Designing a minibinder against CheW

The target is the chemotaxis protein CheW from Chroococcales: MDTFTTNESSEISNINFIASKSPKSLSKFLLFQVGKLSLALSVDLIQKVINYTPVFGSGLGAFGVAHIGDQEITVIDLHQQFFKISQTMNPGQKGYLILVSSTMGETFALWVAQTPTLIDVALSQIRVLPDSYRRSDTLGAASHVMLISHETETMTVFILDVNRLVGNR

The starting binder has this sequence: SLEEAKEKLEEIKEEFLEKVEEGATEEDFEEFLEKLSKKLAEFLEEVKDDDEEERVEKREELIALAAKIIFEAYMASGMYEEFQ

Structure prediction before any mutation:
Amino acid sequence: MDTFTTNESSEISNINFIASKSPKSLSKFLLFQVGKLSLALSVDLIQKVINYTPVFGSGLGAFGVAHIGDQEITVIDLHQQFFKISQTMNPGQKGYLILVSSTMGETFALWVAQTPTLIDVALSQIRVLPDSYRRSDTLGAASHVMLISHETETMTVFILDVNRLVGNR
Amino acid sequence: SLEEAKEKLEEIKEEFLEKVEEGATEEDFEEFLEKLSKKLAEFLEEVKDDDEEERVEKREELIALAAKIIFEAYMASGMYEEFQ
Repeated sequence: MDTFTTNESSEISNINFIASKSPKSLSKFLLFQVGKLSLALSVDLIQKVINYTPVFGSGLGAFGVAHIGDQEITVIDLHQQFFKISQTMNPGQKGYLILVSSTMGETFALWVAQTPTLIDVALSQIRVLPDSYRRSDTLGAASHVMLISHETETMTVFILDVNRLVGNR
Repeated sequence: SLEEAKEKLEEIKEEFLEKVEEGATEEDFEEFLEKLSKKLAEFLEEVKDDDEEERVEKREELIALAAKIIFEAYMASGMYEEFQ
């Protein structure tokens, strides 16, 4: 008899109320690589990840257009955005499109070469980048930074501000 | 060279960390960022004439290193400390 399971939603609600006074919470992020940079986005902003769809106009800068379903979606080549040079792809590989929503509700896509992965991060590991960093030409589109431990190594991950990516148009 | 560029960027970090030991201000951090950005831009301009593969590699390494240096300096400064 497992009455423990049926009562847990009620007890979990009570525990969550009490636990909110000693908070430690996890957030899910999509982790991906762009060149040697490790970047992340909150999963709340991500609609889906799809295989590359042909992008038109990308040769004129970091921005292009793809036809996805019935929509024309703006595509950002993050490698071009950050390094001012298009990424060299392996033969036969086209990469992936990460479909994201801005806080204004606009949908756009981020083009990356390698498959993104999901990670859970404690909010205590996230730090806000100062305004002076965001004014620099290095990674001005990042709003936060976090240190992720994986086995015996640590990885510095920059969390992108999607509104800064779209607003650069 | 790429190694010399990396060493110079690290020197800029170490200079700021010495200020941290004496009590760095936000203005010190902003000065550090400006120095780092300026030096990075100088190195990226120097690699403009390299072939395409070399330019990509050097730009990726230098920009990623600069980003890592900024994070390390920020963490060492203690300016980030908020809610735990």

Every structure and every effect on binding described here comes from a computer prediction, and none has been measured.

Each variant is made from the template, the best design so far, which at first is the starting binder. Its S37 grazes the target's S136, and its A67 rests against the target's F158. Does a variant with S37R and A67S gain or lose predicted affinity?

Neither; predicted affinity is conserved, and the template stays. R37 forms a hydrogen bond to the backbone of the target's S132, while S67 keeps the contact with F158. Serine is nearly as small as alanine, which may be why it fits, and the added hydrogen bond brings the pair no net benefit.

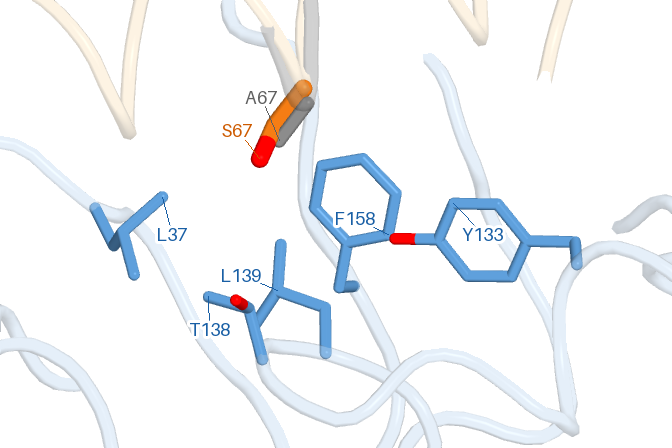
A67S near the target's F158, L37 and Y133, with the old side chain in gray, the new one in orange and target residues in blue. Here and below, any dashes link polar atoms that lie close in one sampled model; a bond that most other predictions lack is treated as absent in the text.

The binder's V56 and R59 both lie against the target's I85, and R59 also hydrogen-bonds to the backbone of the target's F83. Is the V56F, R59L variant predicted to bind worse than the template?

Yes, worse, and the model cannot place it on the target with confidence. Leucine cannot supply arginine's hydrogen bond, and phenylalanine may be too bulky at position 56, but the two effects cannot be separated. Neither mutation is kept.

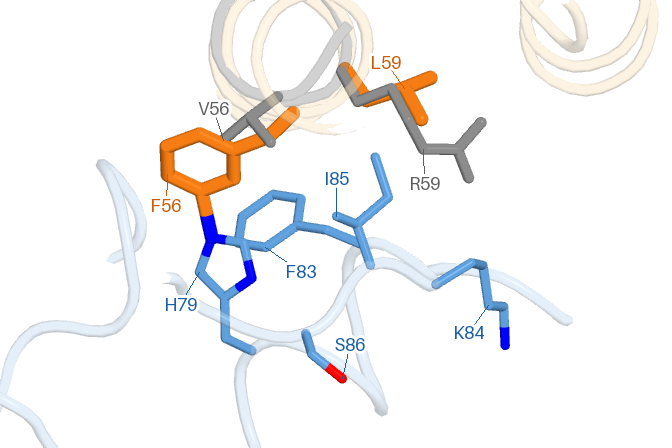
V56F and R59L beside the target's H79, F83 and I85.

L40, on the binder's second helix, has no consistent contact with the target. True or false: L40Q would boost the predicted affinity?

True, predicted affinity rises greatly, and this variant becomes the template. Q40 hydrogen-bonds to the target's Y133 and packs against T138. The binder shifts, so that its E30 bonds to the target's S132, its L33 meets P130 and its S37 meets Y133, while its R59 finds new backbone partners. Glutamine's amide probably anchors this helix in a way that leucine's hydrocarbon cannot.

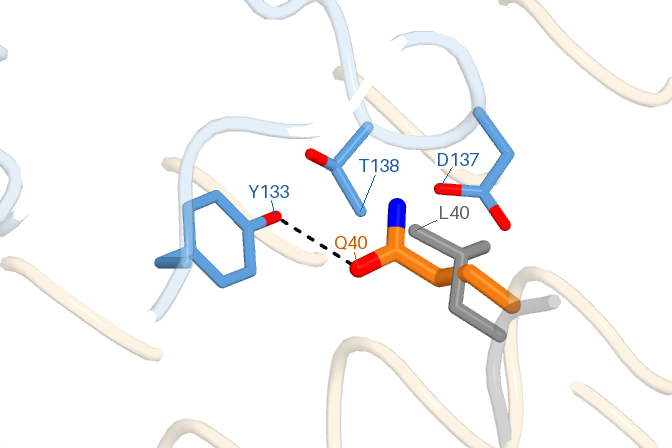
L40Q with the target's Y133, D137 and T138, the old binder laid onto the new pose.

On the third helix, the binder's E53 brushes the target's I85 and T88, and its A64 brushes the target's L37. Do E53N and A64L together weaken or strengthen predicted binding?

They weaken it sharply and are discarded. L64 does pack against L37, but N53 holds no contact, the binder moves, and its R59 and E60 lose hydrogen bonds to the target's S136 and H79. The larger leucine may push the helix out of place, although E53N could also contribute.

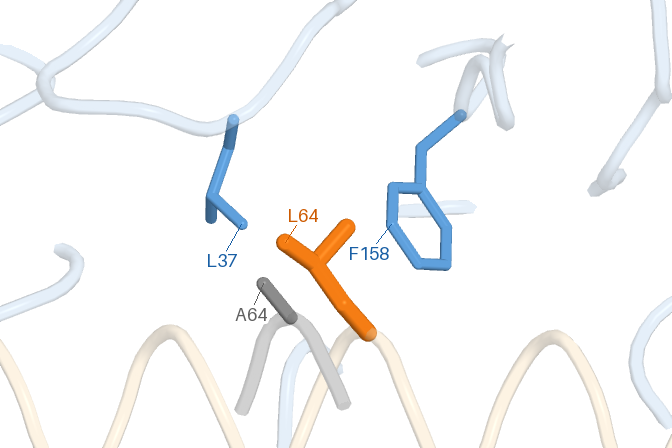
A64L beside the target's L37 and F158.

The binder's E57 only just reaches the target's K36, and its M75 only just reaches R127. If we introduced E57L and M75S, should we expect the binder to improve?

No, expect a steep decline, so the template stands. L57 still skims K36, while S75 has no lasting contact. Elsewhere the binder's I63 leaves the target's F83, and its R59 changes partners. Removing a negative charge near a lysine may cost something, but such faint contacts do not really explain so large a drop.

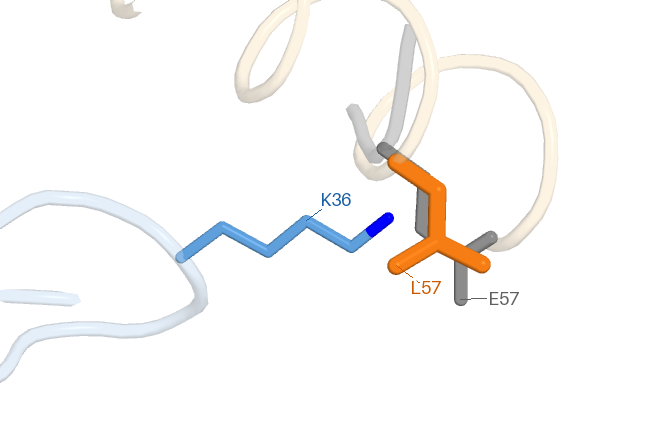
E57L next to the target's K36.

Q84, the binder's last residue, makes glancing contact with the target's R127. How does Q84N alter the way the binder is predicted to recognise the target?

Predicted recognition is essentially unchanged, and the mutation is not adopted. The shorter asparagine has no stable partner, which suggests that this contact at the chain's end is worth little.

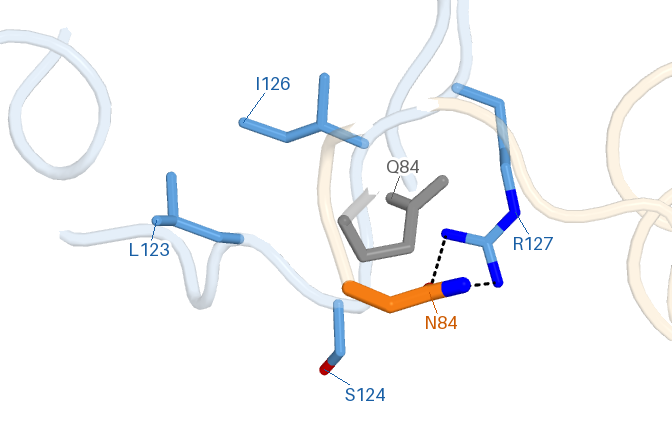
Q84N near the target's L123, I126 and R127.

In the template, the binder's R59 hydrogen-bonds to the backbone of the target's F82 and S136 and leans on the target's F83. The binder's E61 forms a salt bridge with K36. Does the R59I, E61W variant gain or lose predicted affinity?

It loses a great deal of predicted affinity, has no reliable modelled position and is set aside. Isoleucine cannot make those hydrogen bonds, and tryptophan has no charge to pair with lysine. Either loss, or both, could be responsible.

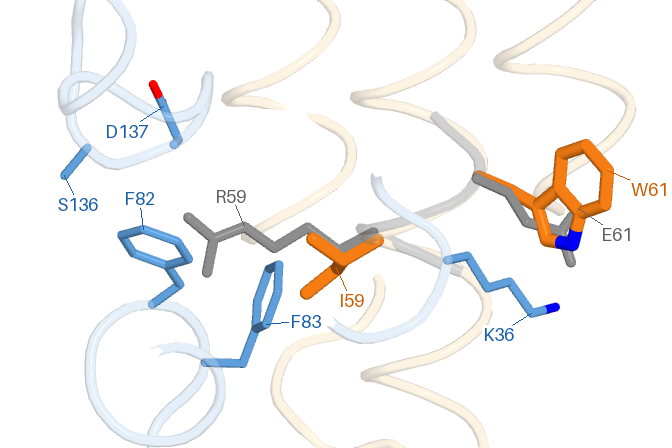
R59I and E61W with the target's K36, F82, F83 and S136, the variant laid onto the earlier pose.

The binder's I63 sits against the target's hydrophobic L37, F83 and F158, while its F71 spans Q125, R127, M146 and L147. Is the I63V, F71M variant predicted to bind worse than the template?

Yes, far worse, with no trustworthy pose, and the template is retained. Both replacements are still hydrophobic, but valine is shorter than isoleucine and methionine lacks a broad, flat ring. Shape probably matters at one or both sites.

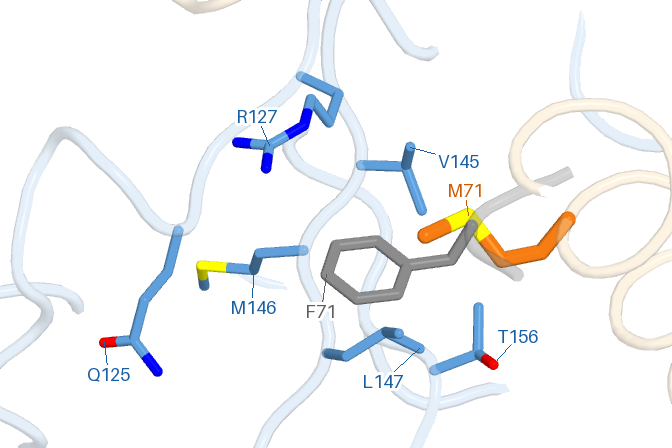
F71M among the target's Q125, R127, M146 and L147.

Consider the binder's I63 on its own, against the target's L37, F83 and F158. True or false: I63R would boost the predicted affinity?

False; predicted affinity falls a long way, and isoleucine stays. Of the three contacts, R63 keeps only F83. The binder shifts, and its E30 loses the hydrogen bond to the target's S132. A charged side chain is probably a poor match for this oily patch.

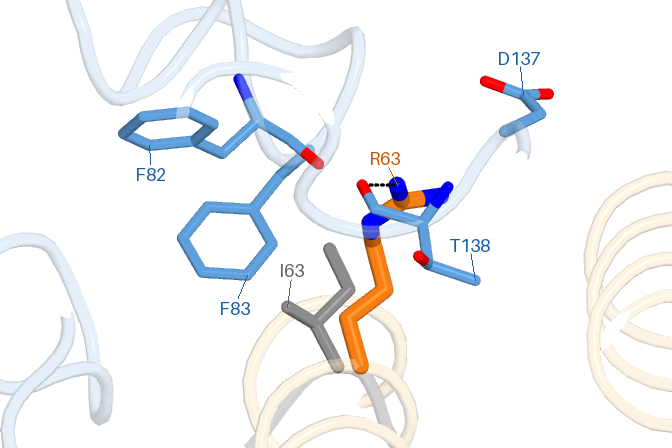
I63R near the target's F82, F83, D137 and T138, the old binder laid onto the new pose.

The binder's R59 combines packing against the target's F83 with hydrogen bonds to the backbone of F82 and S136. Does R59M alone weaken or strengthen predicted binding?

It weakens it greatly and is dropped. Methionine preserves the packing against F83 but makes neither hydrogen bond. This points to arginine's polar tip as the valuable part, which also fits the results of the paired variants carrying R59L and R59I.

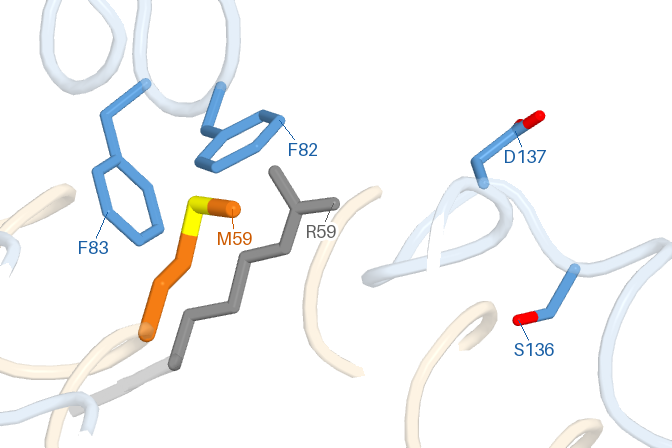
R59M with the target's F82, F83, S136 and D137.

The binder's Q40 bonds to the target's Y133 and touches T138. If we introduced Q40V, should we expect the binder to improve?

No, expect a large decline; glutamine remains. V40 has no regular contact with the target, the pose changes, and the binder's E30, S37 and L44 lose interactions too. Neither valine nor the original leucine engages the target here, so the position appears to need both reach and a polar end.

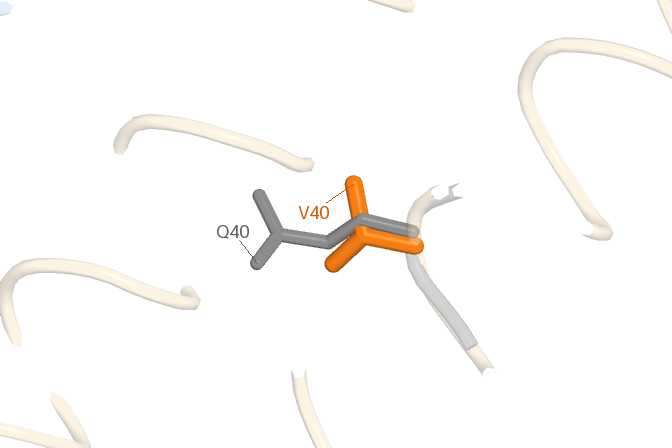
Q40V with the old binder laid onto the new pose, and no target residue close enough to be drawn.

The binder's L33 packs against the target's P130 and Y133, and its A67 against T156 and F158. How do L33N and A67L alter predicted recognition of the target?

Predicted recognition becomes much worse, the model settles on no convincing pose, and neither mutation goes forward. Asparagine puts a polar group against two rings, while leucine may crowd a space where alanine and serine fit. The blame cannot be assigned to either alone.

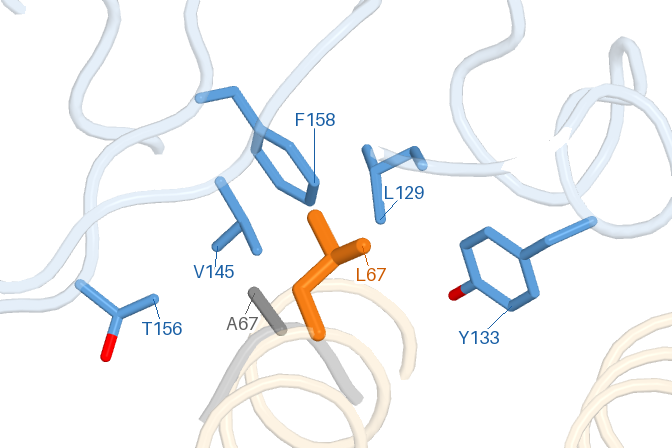
A67L among the target's Y133, V145, T156 and F158, the variant laid onto the earlier pose.

Return to the binder's I63 and its contacts with the target's L37, F83 and F158. Without F71M, does the I63V variant gain or lose predicted affinity?

It loses predicted affinity by a wide margin, so the template holds. V63 touches L37 and F83 but no longer reaches F158, and the binder moves, losing some of the same second-helix contacts as with arginine. One carbon fewer appears to leave the patch underfilled. Since this mutation is so costly alone, the earlier pair says little about F71M.

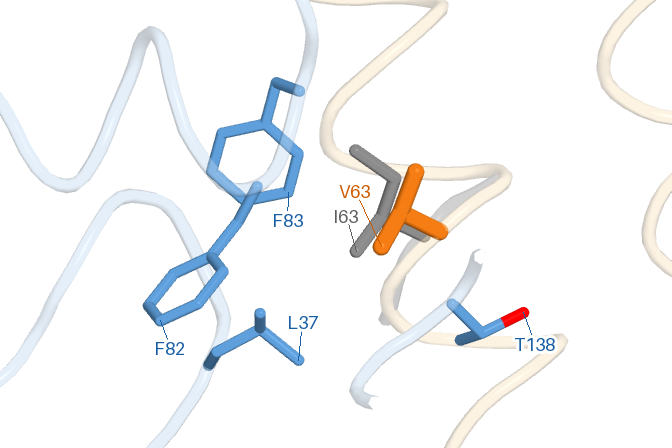
I63V near the target's L37, F82 and F83, the old binder laid onto the new pose.

The binder's R55 has no persistent contact in the template, and its A67 lies against the target's T156 and F158. Is the R55L, A67G variant predicted to bind worse than the template?

No, it is predicted to bind far better and becomes the new template. L55 also stays clear of the target, and G67 only lightly touches V145, T156 and F158. The binder's F83 gains a contact with the target's L123, while its E60 and E61 lose their bonds to H79 and K36. These contacts do not explain the gain. Glycine may let the helix sit closer, but neither mutation was tried alone.

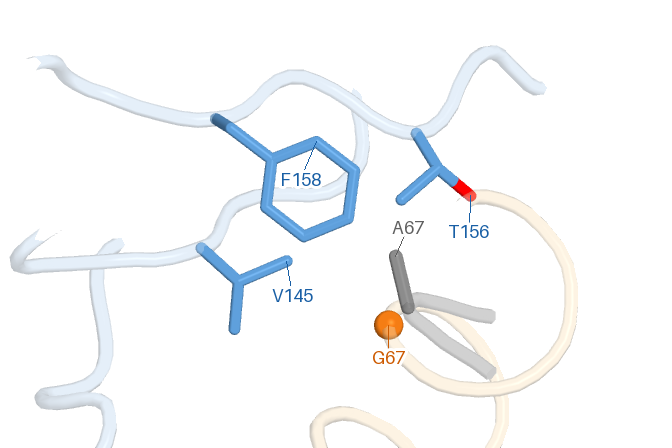
A67G facing the target's V145, T156 and F158.

The binder's E60 now hydrogen-bonds to the backbone of the target's K36 and packs against the target's K36, L37 and F83. True or false: E60M would boost the predicted affinity?

True, predicted affinity goes up, and the mutation is kept. M60 gives up the hydrogen bond but packs against the target's G35, K36, L37, H79 and F83, and the binder's E61 regains its salt bridge to K36. A flexible, nonpolar side chain probably suits this partly hydrophobic site better than a charged one.

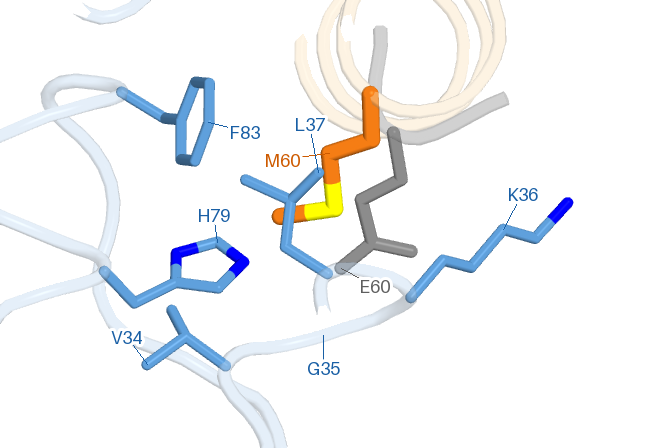
E60M among the target's G35, K36, L37, H79 and F83.

The best design overall carries L40Q, R55L, E60M and A67G. It has a confidently modelled interface and is predicted to bind far better than the starting binder: SLEEAKEKLEEIKEEFLEKVEEGATEEDFEEFLEKLSKKQAEFLEEVKDDDEEELVEKRMELIALAGKIIFEAYMASGMYEEFQ

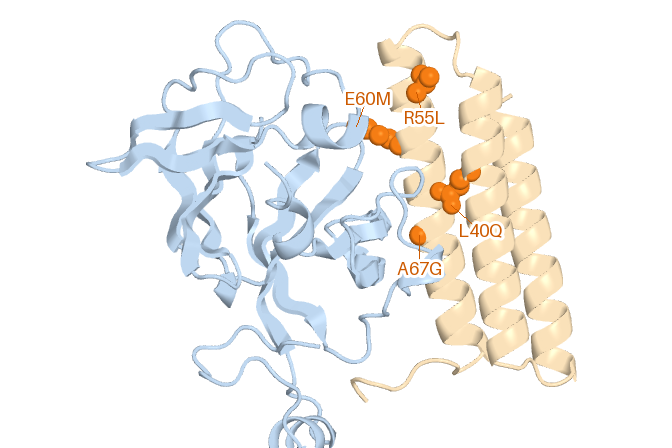
The whole final complex, with the target in pale blue, the binder in pale orange and the side chains that differ from the start as orange spheres.

For this target, the predictions favor a hydrophobic centre held by a few polar anchors. The centre calls for isoleucine at binder position 63, against the target's L37, F83, L139 and F158, with methionine beside it at 60. The anchors are glutamine at 40, bonded to the target's Y133, and arginine at 59, bonded to the backbone of the target's F82 and S136. A very small residue seems to suit position 67, though the evidence comes only from paired mutations.

The binder's L33, E61 and F71 also contact the target in the final model, as do its E30, I70 and Y74, but their individual worth is untested. The predictions argue most clearly against nonpolar replacements at 40 and 59 and against a shorter or charged side chain at 63, and more tentatively against added bulk at 64 and 67.